The target was a reverse transcriptase from aphids (Aphidinae), possibly a single domain of the protein, and the binder was a nanobody (VHH).

Target sequence: MKRAPDAACLYCQHPEDTAEHTIFDCAYWDPLRLPVKMFVGNRNITTGDVQDLLCGPSDVPFSENDRIRAASKRATQSFYDMVDNILSCKEHDERIAETERKANAVAAAPTD

Starting nanobody sequence: EVQLVESGGGLVQAGGSLRLSCVASGITIGDETLAWYRQPPGNERDWVATILHHRTFYADSVKGRFTVSRDNAKNTLYLQMNSLEPEDTATYYCWDYYNDIWGQGTLVTVSS

A model of the two together, with the target as the first chain:
Amino acid sequence: MKRAPDAACLYCQHPEDTAEHTIFDCAYWDPLRLPVKMFVGNRNITTGDVQDLLCGPSDVPFSENDRIRAASKRATQSFYDMVDNILSCKEHDERIAETERKANAVAAAPTD
Amino acid sequence: EVQLVESGGGLVQAGGSLRLSCVASGITIGDETLAWYRQPPGNERDWVATILHHRTFYADSVKGRFTVSRDNAKNTLYLQMNSLEPEDTATYYCWDYYNDIWGQGTLVTVSS
Repeated sequence: MKRAPDAACLYCQHPEDTAEHTIFDCAYWDPLRLPVKMFVGNRNITTGDVQDLLCGPSDVPFSENDRIRAASKRATQSFYDMVDNILSCKEHDERIAETERKANAVAAAPTD
Repeated sequence: EVQLVESGGGLVQAGGSLRLSCVASGITIGDETLAWYRQPPGNERDWVATILHHRTFYADSVKGRFTVSRDNAKNTLYLQMNSLEPEDTATYYCWDYYNDIWGQGTLVTVSS
């Protein structure tokens, strides 16, 4: 829907509340990203990290490095936990906010 | 001075339960973001659970078994651990996100 602006983020007031903003950028969720940051050298996670987090480094033969494979599994699980926790909470909040908007619109409806 | 002090660790048989406490001083933990981490022997520190404002988040490995909560009157964060498994053996740490302060840890040993 490009003719209207995206809604602002309800958590940090960023003007475009996109999935990328939510997963990677919104400061409200930063505490939930910390476990994953430990696997990328304590830096912010970007979309460029997704392939390595989900699949492991593409340059390492899968069968020849059990330690790297085990670390990749821990990193992958950490990333899934982060995404699931953030999105589940946000979806819950959006359901509550939609219910409240509908209730407020009825209560404050223009006198027609 | 901000301090976090964990207690409640000990030896427990698999299937058992423990409740860990983290008593805070120098801060009021009301809306602070707090977390539990654990470090298995010879391994790196793993995230367990976070309380972010009034919300709780869990690593997949502990969902349904562990519950984080806080008691503002006692300025204490809790971790209720049920259905303990030998893989839960670790030193458990309480962590305050905004001050970046760790407690000294409390050892939990789960015997098979």

The site was a helical surface of the target, where Y28, P31, L32, L34, P35 and C89 offered largely nonpolar contact and R74, D81, D84, N85 and D93 supplied polar partners. The nanobody met it with all three CDRs and part of its framework. Residues are numbered sequentially along each chain, not by an antibody scheme. All structures and effects described here were predicted from a structural model and were not verified by measurement. Each mutant was built on and compared with the template, the best design up to that point, which changed only where stated.

The predicted effect of F57->Y, in CDR2, was a large loss in affinity. F57 had packed against target L32, N85 and C89, whereas the mutant could not be placed reliably on the target. Tyrosine adds only a hydroxyl, which suggests that this niche lacked either the room or a hydrogen-bond partner for it.

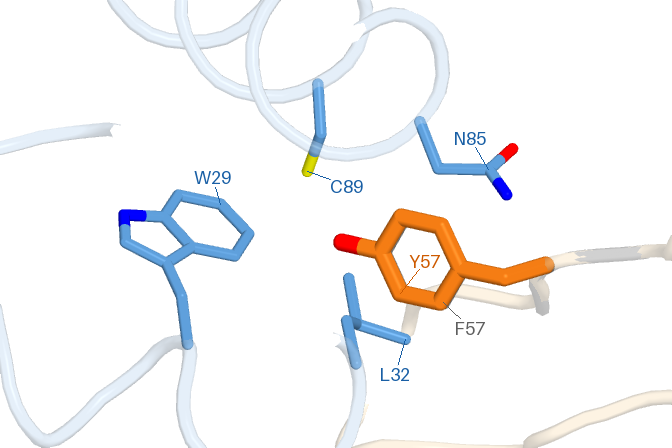
F57->Y superposed on the template's pose near target W29, L32, N85 and C89, with the old side chain in gray, the new one in orange and target residues in blue. Here and below, any dashes link polar atoms that lie close in one sampled model; some don't hold up in repeat predictions, and the text doesn't count them.

Against the target, the T33->P mutant was predicted to perform worse than the template. T33, in CDR1, had rested on target P31, and with proline the binding geometry became uncertain. Proline removes a backbone NH and restricts the chain, either of which might have disturbed the loop.

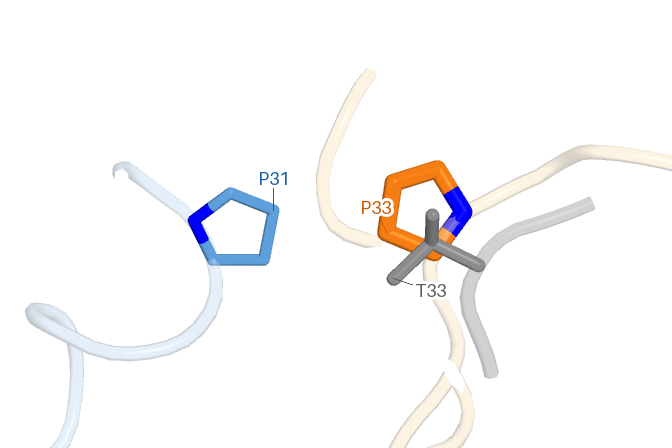
T33->P beside target P31.

When Y97->W was introduced into CDR3, modelled binding was greatly weakened. The tyrosine had lain against target P31, a favorable pairing of aromatic and proline rings. No dependable complex emerged with tryptophan, whose larger ring system may not have fitted the same space.

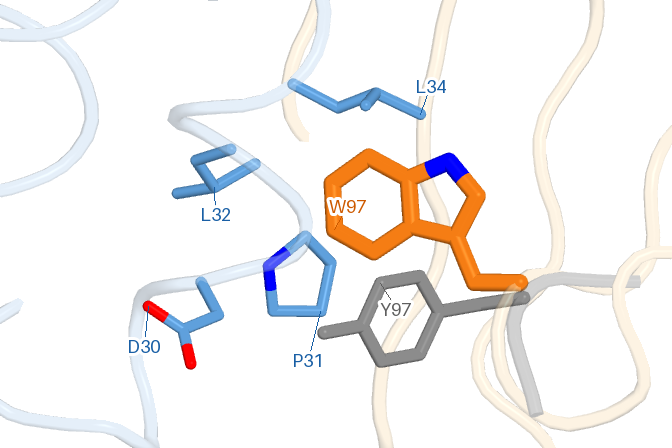
Y97->W overlaid on the template's pose, with target D30, P31, L32 and L34.

The form carrying T50->S, Y58->L and Y97->S performed far worse than the template in the model. In the template, T50 packed on target L32, Y97 packed on P31, and Y58 formed a backbone hydrogen bond to N85. The mutant's placement was unresolved. Both serines removed packing surface, a plausible cost, although no single mutation could be blamed.

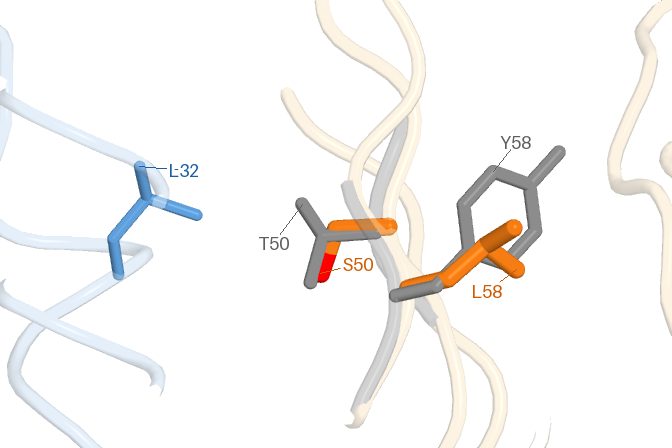
T50->S and Y58->L superposed on the template's pose near target L32.

The combination of T50->V, Y58->H and Y97->F was assessed next, and its computed binding was weaker than the template's. Valine and phenylalanine roughly preserved the shapes that had met target L32 and P31 but lacked the hydroxyls, while histidine put a smaller ring at the position bonded to N85. The model gave no trustworthy arrangement, and the three effects could not be separated.

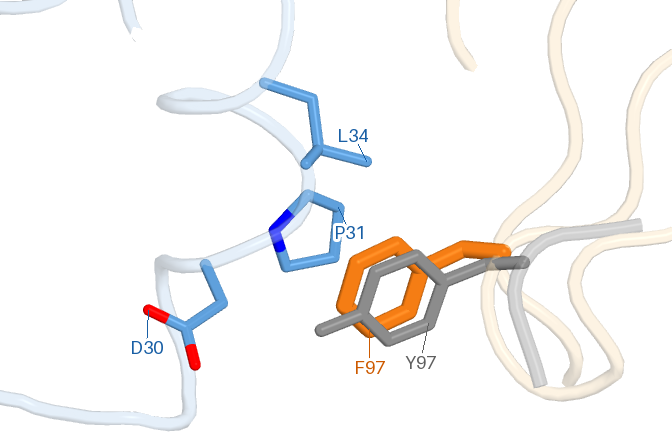
Y97->F with target D30, P31 and L34.

What R55->F did to predicted binding was reduce it. R55, in CDR2, had packed on target C89 and formed a salt bridge with D93. Phenylalanine can supply packing but no charge, so loss of the ion pair was a likely cause, though the mutant's own contacts could not be established.

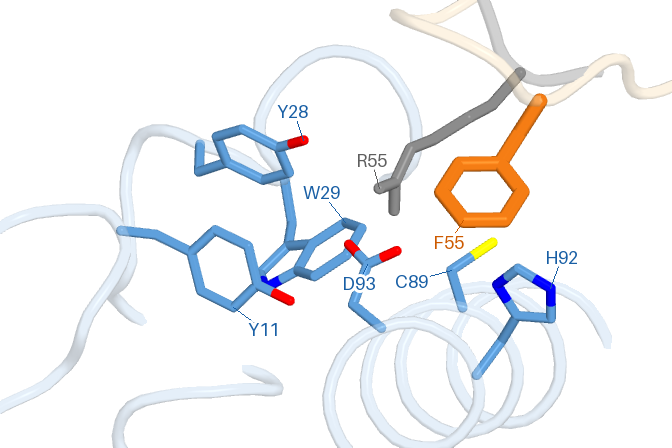
R55->F among target Y11, Y28, W29, C89, H92 and D93.

For T50->L, the model indicated a loss in affinity. The CDR2 threonine had touched target L32, and leucine might in principle have extended this hydrophobic contact. Instead the docking became unreliable, perhaps because the position depended on threonine's particular size and polarity.

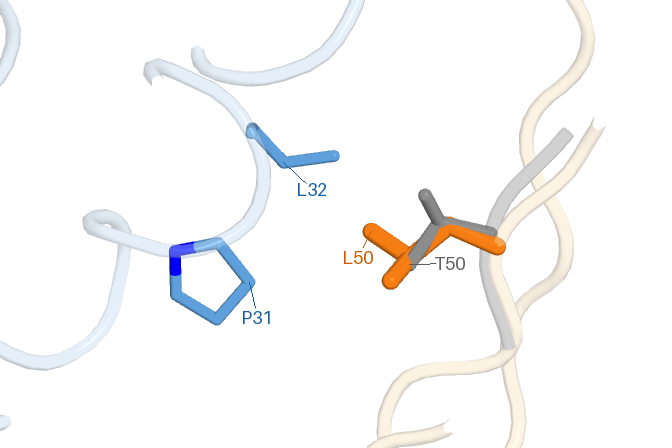
T50->L beside target P31 and L32.

Against the target, the L52->H mutant was predicted to perform better than the template. L52, in CDR2, had only packed on target Y28. Histidine kept that contact, reached P31 and formed a hydrogen bond to the Y28 backbone, while binder F57 gained packing on target W29. A flat ring with a polar edge appeared to suit a spot that offered both ring surfaces and an accessible backbone. This mutant became the template.

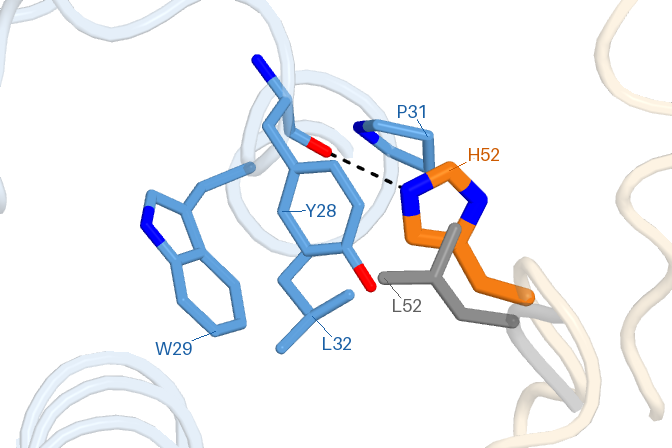
L52->H with target Y28, W29, P31 and L32.

When A59->Y was introduced into the new template, computed binding was much weakened. A59, in CDR2, had only grazed target D81, and the tyrosine mutant had no well-defined position on the target. The slight contact evidently need not have meant free space, and a bulky ring may have crowded its neighbors.

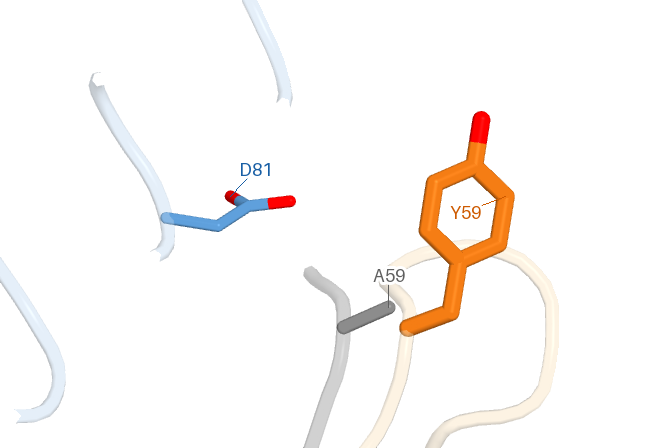
A59->Y beside target D81.

The form combining T33->L, R55->P and Y58->H was predicted to perform far worse than the template. It enlarged the residue facing target P31, removed the charge paired with D93 and altered the residue whose backbone bonded to N85. Proline could also have distorted CDR2. With no credible complex to inspect, these costs could not be apportioned.

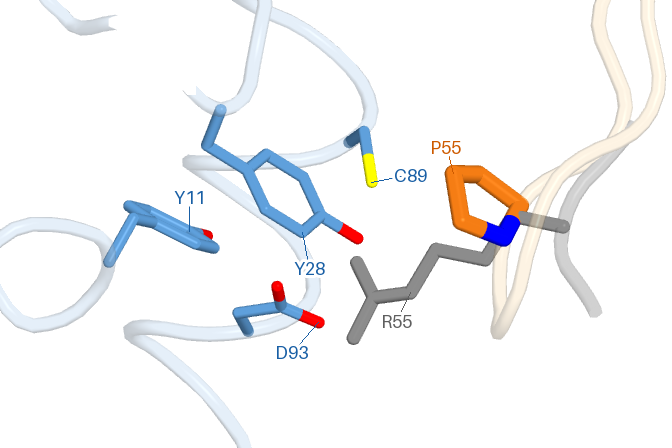
R55->P overlaid on the template's pose, with target Y11, Y28, C89 and D93.

The modelled binding of the A59->N mutant was far weaker than that of the template. Like alanine, asparagine made only glancing contact with target D81. Elsewhere, however, binder Y58 lost its backbone hydrogen bond to target N85, and framework E44 lost its packing on target R74. Even a modest enlargement at position 59 thus seemed to shift the surrounding interface.

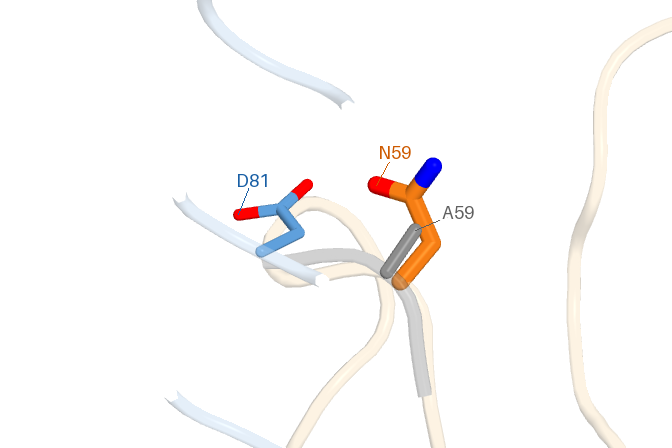
A59->N beside target D81.

The H52->Y mutation improved predicted binding relative to the template. Tyrosine made the same contacts as histidine, packing on target Y28 and P31 and hydrogen bonding to the Y28 backbone. The contacts alone therefore did not explain the gain, although the larger ring may have covered this surface more fully. The mutation was carried into the template.

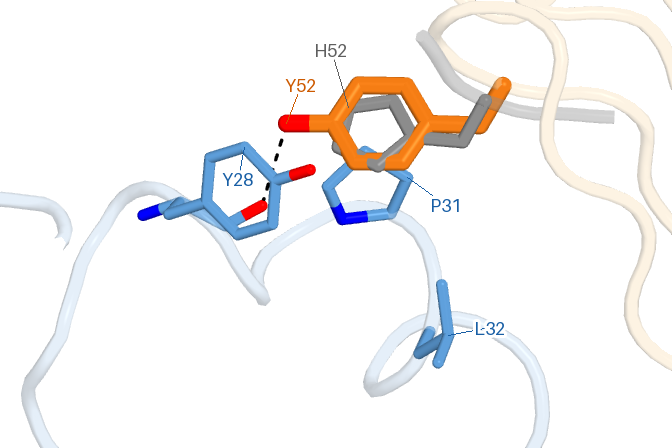
H52->Y with target Y28, P31 and L32.

Together, Y52->L, W95->Y and Y97->S gave a predicted loss in affinity. Leucine still packed on target Y28 but gave up P31 and the backbone hydrogen bond. In CDR3, Y95 only brushed target L34, on which tryptophan had packed, and S97 made no persistent contact where tyrosine had by now covered both P31 and L34. Packing gained by binder T50 on target L32 and by framework W102 on target M38 apparently did not compensate. The return to leucine probably contributed, given the earlier single mutations at position 52.

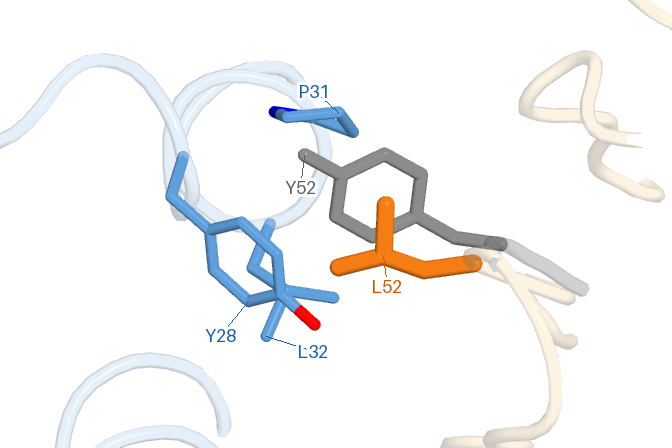
Y52->L with target Y28, P31 and L32.

Against the target, the T33->I mutant was computed to perform far worse than the template. Isoleucine retains threonine's branching but is larger and has no hydroxyl, and the contact with target P31 gave way to an indeterminate complex. Taken with the proline result, this suggested a need for threonine's compact, polar side chain.

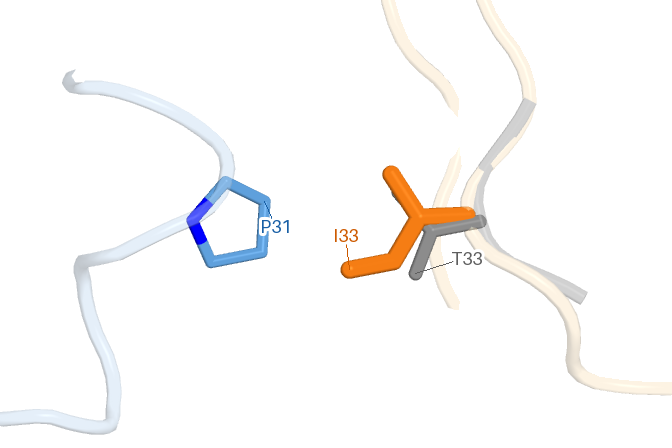
T33->I superposed on the template's pose beside target P31.

When Y52->N, R55->H and F57->T were introduced together, predicted binding was greatly weakened. The mutations removed the ring lying on target Y28 and P31 and the ring lying on L32, N85 and C89. They also replaced an arginine, which in this template hydrogen bonded to Y28 as well as engaging C89 and D93, with a shorter, mostly neutral residue. The model could not settle on a binding mode, plausibly because so much of the CDR2 surface had changed.

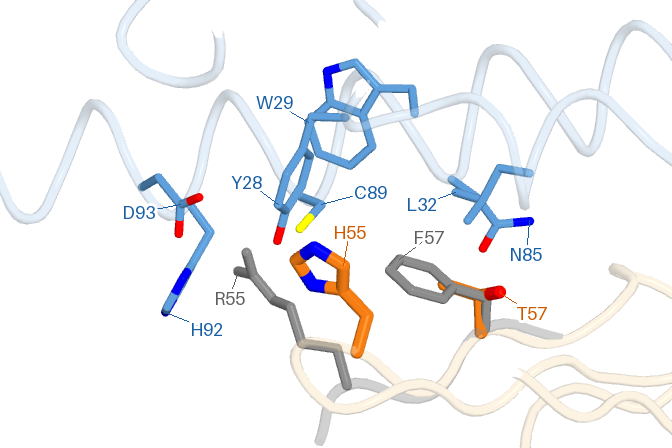
R55->H and F57->T overlaid on the template's pose, with target Y28, W29, L32, N85, C89, H92 and D93.

The form with F57->S, A59->I and W95->F performed far worse than the template in the model. Serine removed the aromatic packing on target L32, N85 and C89, isoleucine added bulk beside D81, and phenylalanine offered L34 a smaller ring. The resulting orientation was uncertain. The outcome agreed with the earlier sensitivity of positions 57 and 59 and said little about F95 itself.

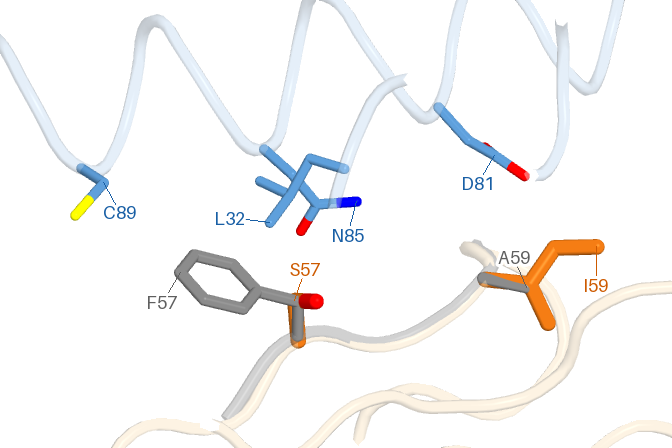
F57->S and A59->I superposed on the template's pose, with target L32, D81, N85 and C89.

The mutant combining R55->K, W95->Y and Y98->N had stronger predicted binding than the template. Lysine preserved arginine's hydrogen bond to target Y28, its packing on C89 and its salt bridge with D93. Y95 packed on target L34 as tryptophan had, and position 98 in CDR3 made no lasting contact before or after. Binder W102 gained packing on target M38, as it had in the other mutant containing Y95, so the smaller ring may have permitted this approach. The gain could not be assigned to one mutation, and all three were retained.

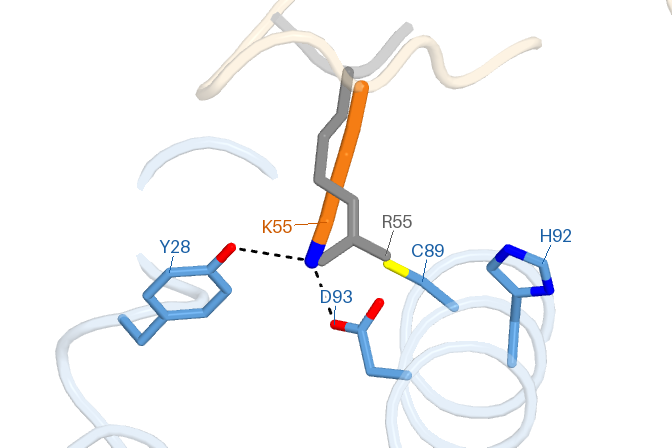
R55->K with target Y28, C89, H92 and D93.

This mutant was the best design overall, differing from the start by L52->Y, R55->K, W95->Y and Y98->N. It was predicted to bind far better than the starting nanobody, with moderate confidence in the modelled interface.

Final nanobody sequence: EVQLVESGGGLVQAGGSLRLSCVASGITIGDETLAWYRQPPGNERDWVATIYHHKTFYADSVKGRFTVSRDNAKNTLYLQMNSLEPEDTATYYCYDYNNDIWGQGTLVTVSS

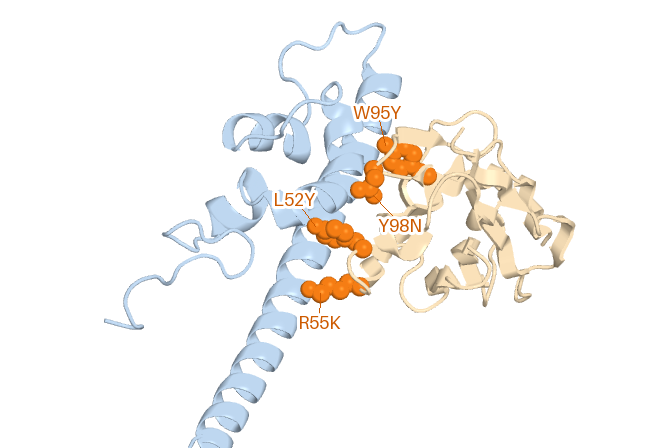
The final complex, with the target in pale blue, the binder in pale orange and side chains that differ from the start as orange spheres.

For this target, the predictions favored aromatic packing on the helical surface, supported by charge pairs. Binder position 52 did best with a ring able to cover target Y28 and P31 and hydrogen bond to the Y28 backbone, tyrosine more so than histidine. Position 55 favored a long, positive side chain reaching past target C89 to D93. Phenylalanine was preferred at 57, against target L32, N85 and C89, and tyrosine at 97, against P31 and L34, while tryptophan or tyrosine at 95 could cover L34.

Other contacts in the final model were not tested by mutation. Binder H53 packed on target Y28, W47 on P35, and Y37 and W102 on M38. Binder E44 and D46 paired with target R74, and K63 with D84, while R45 and D60 made backbone hydrogen bonds to R74 and D81, respectively. Y58, with its backbone bond to target N85, was changed only in combinations, all unfavorable. The predictions argued against replacing threonine at binder positions 33 and 50, enlarging A59, removing the charge at 55, or enlarging the rings at 57 and 97, even by as little as a hydroxyl at 57.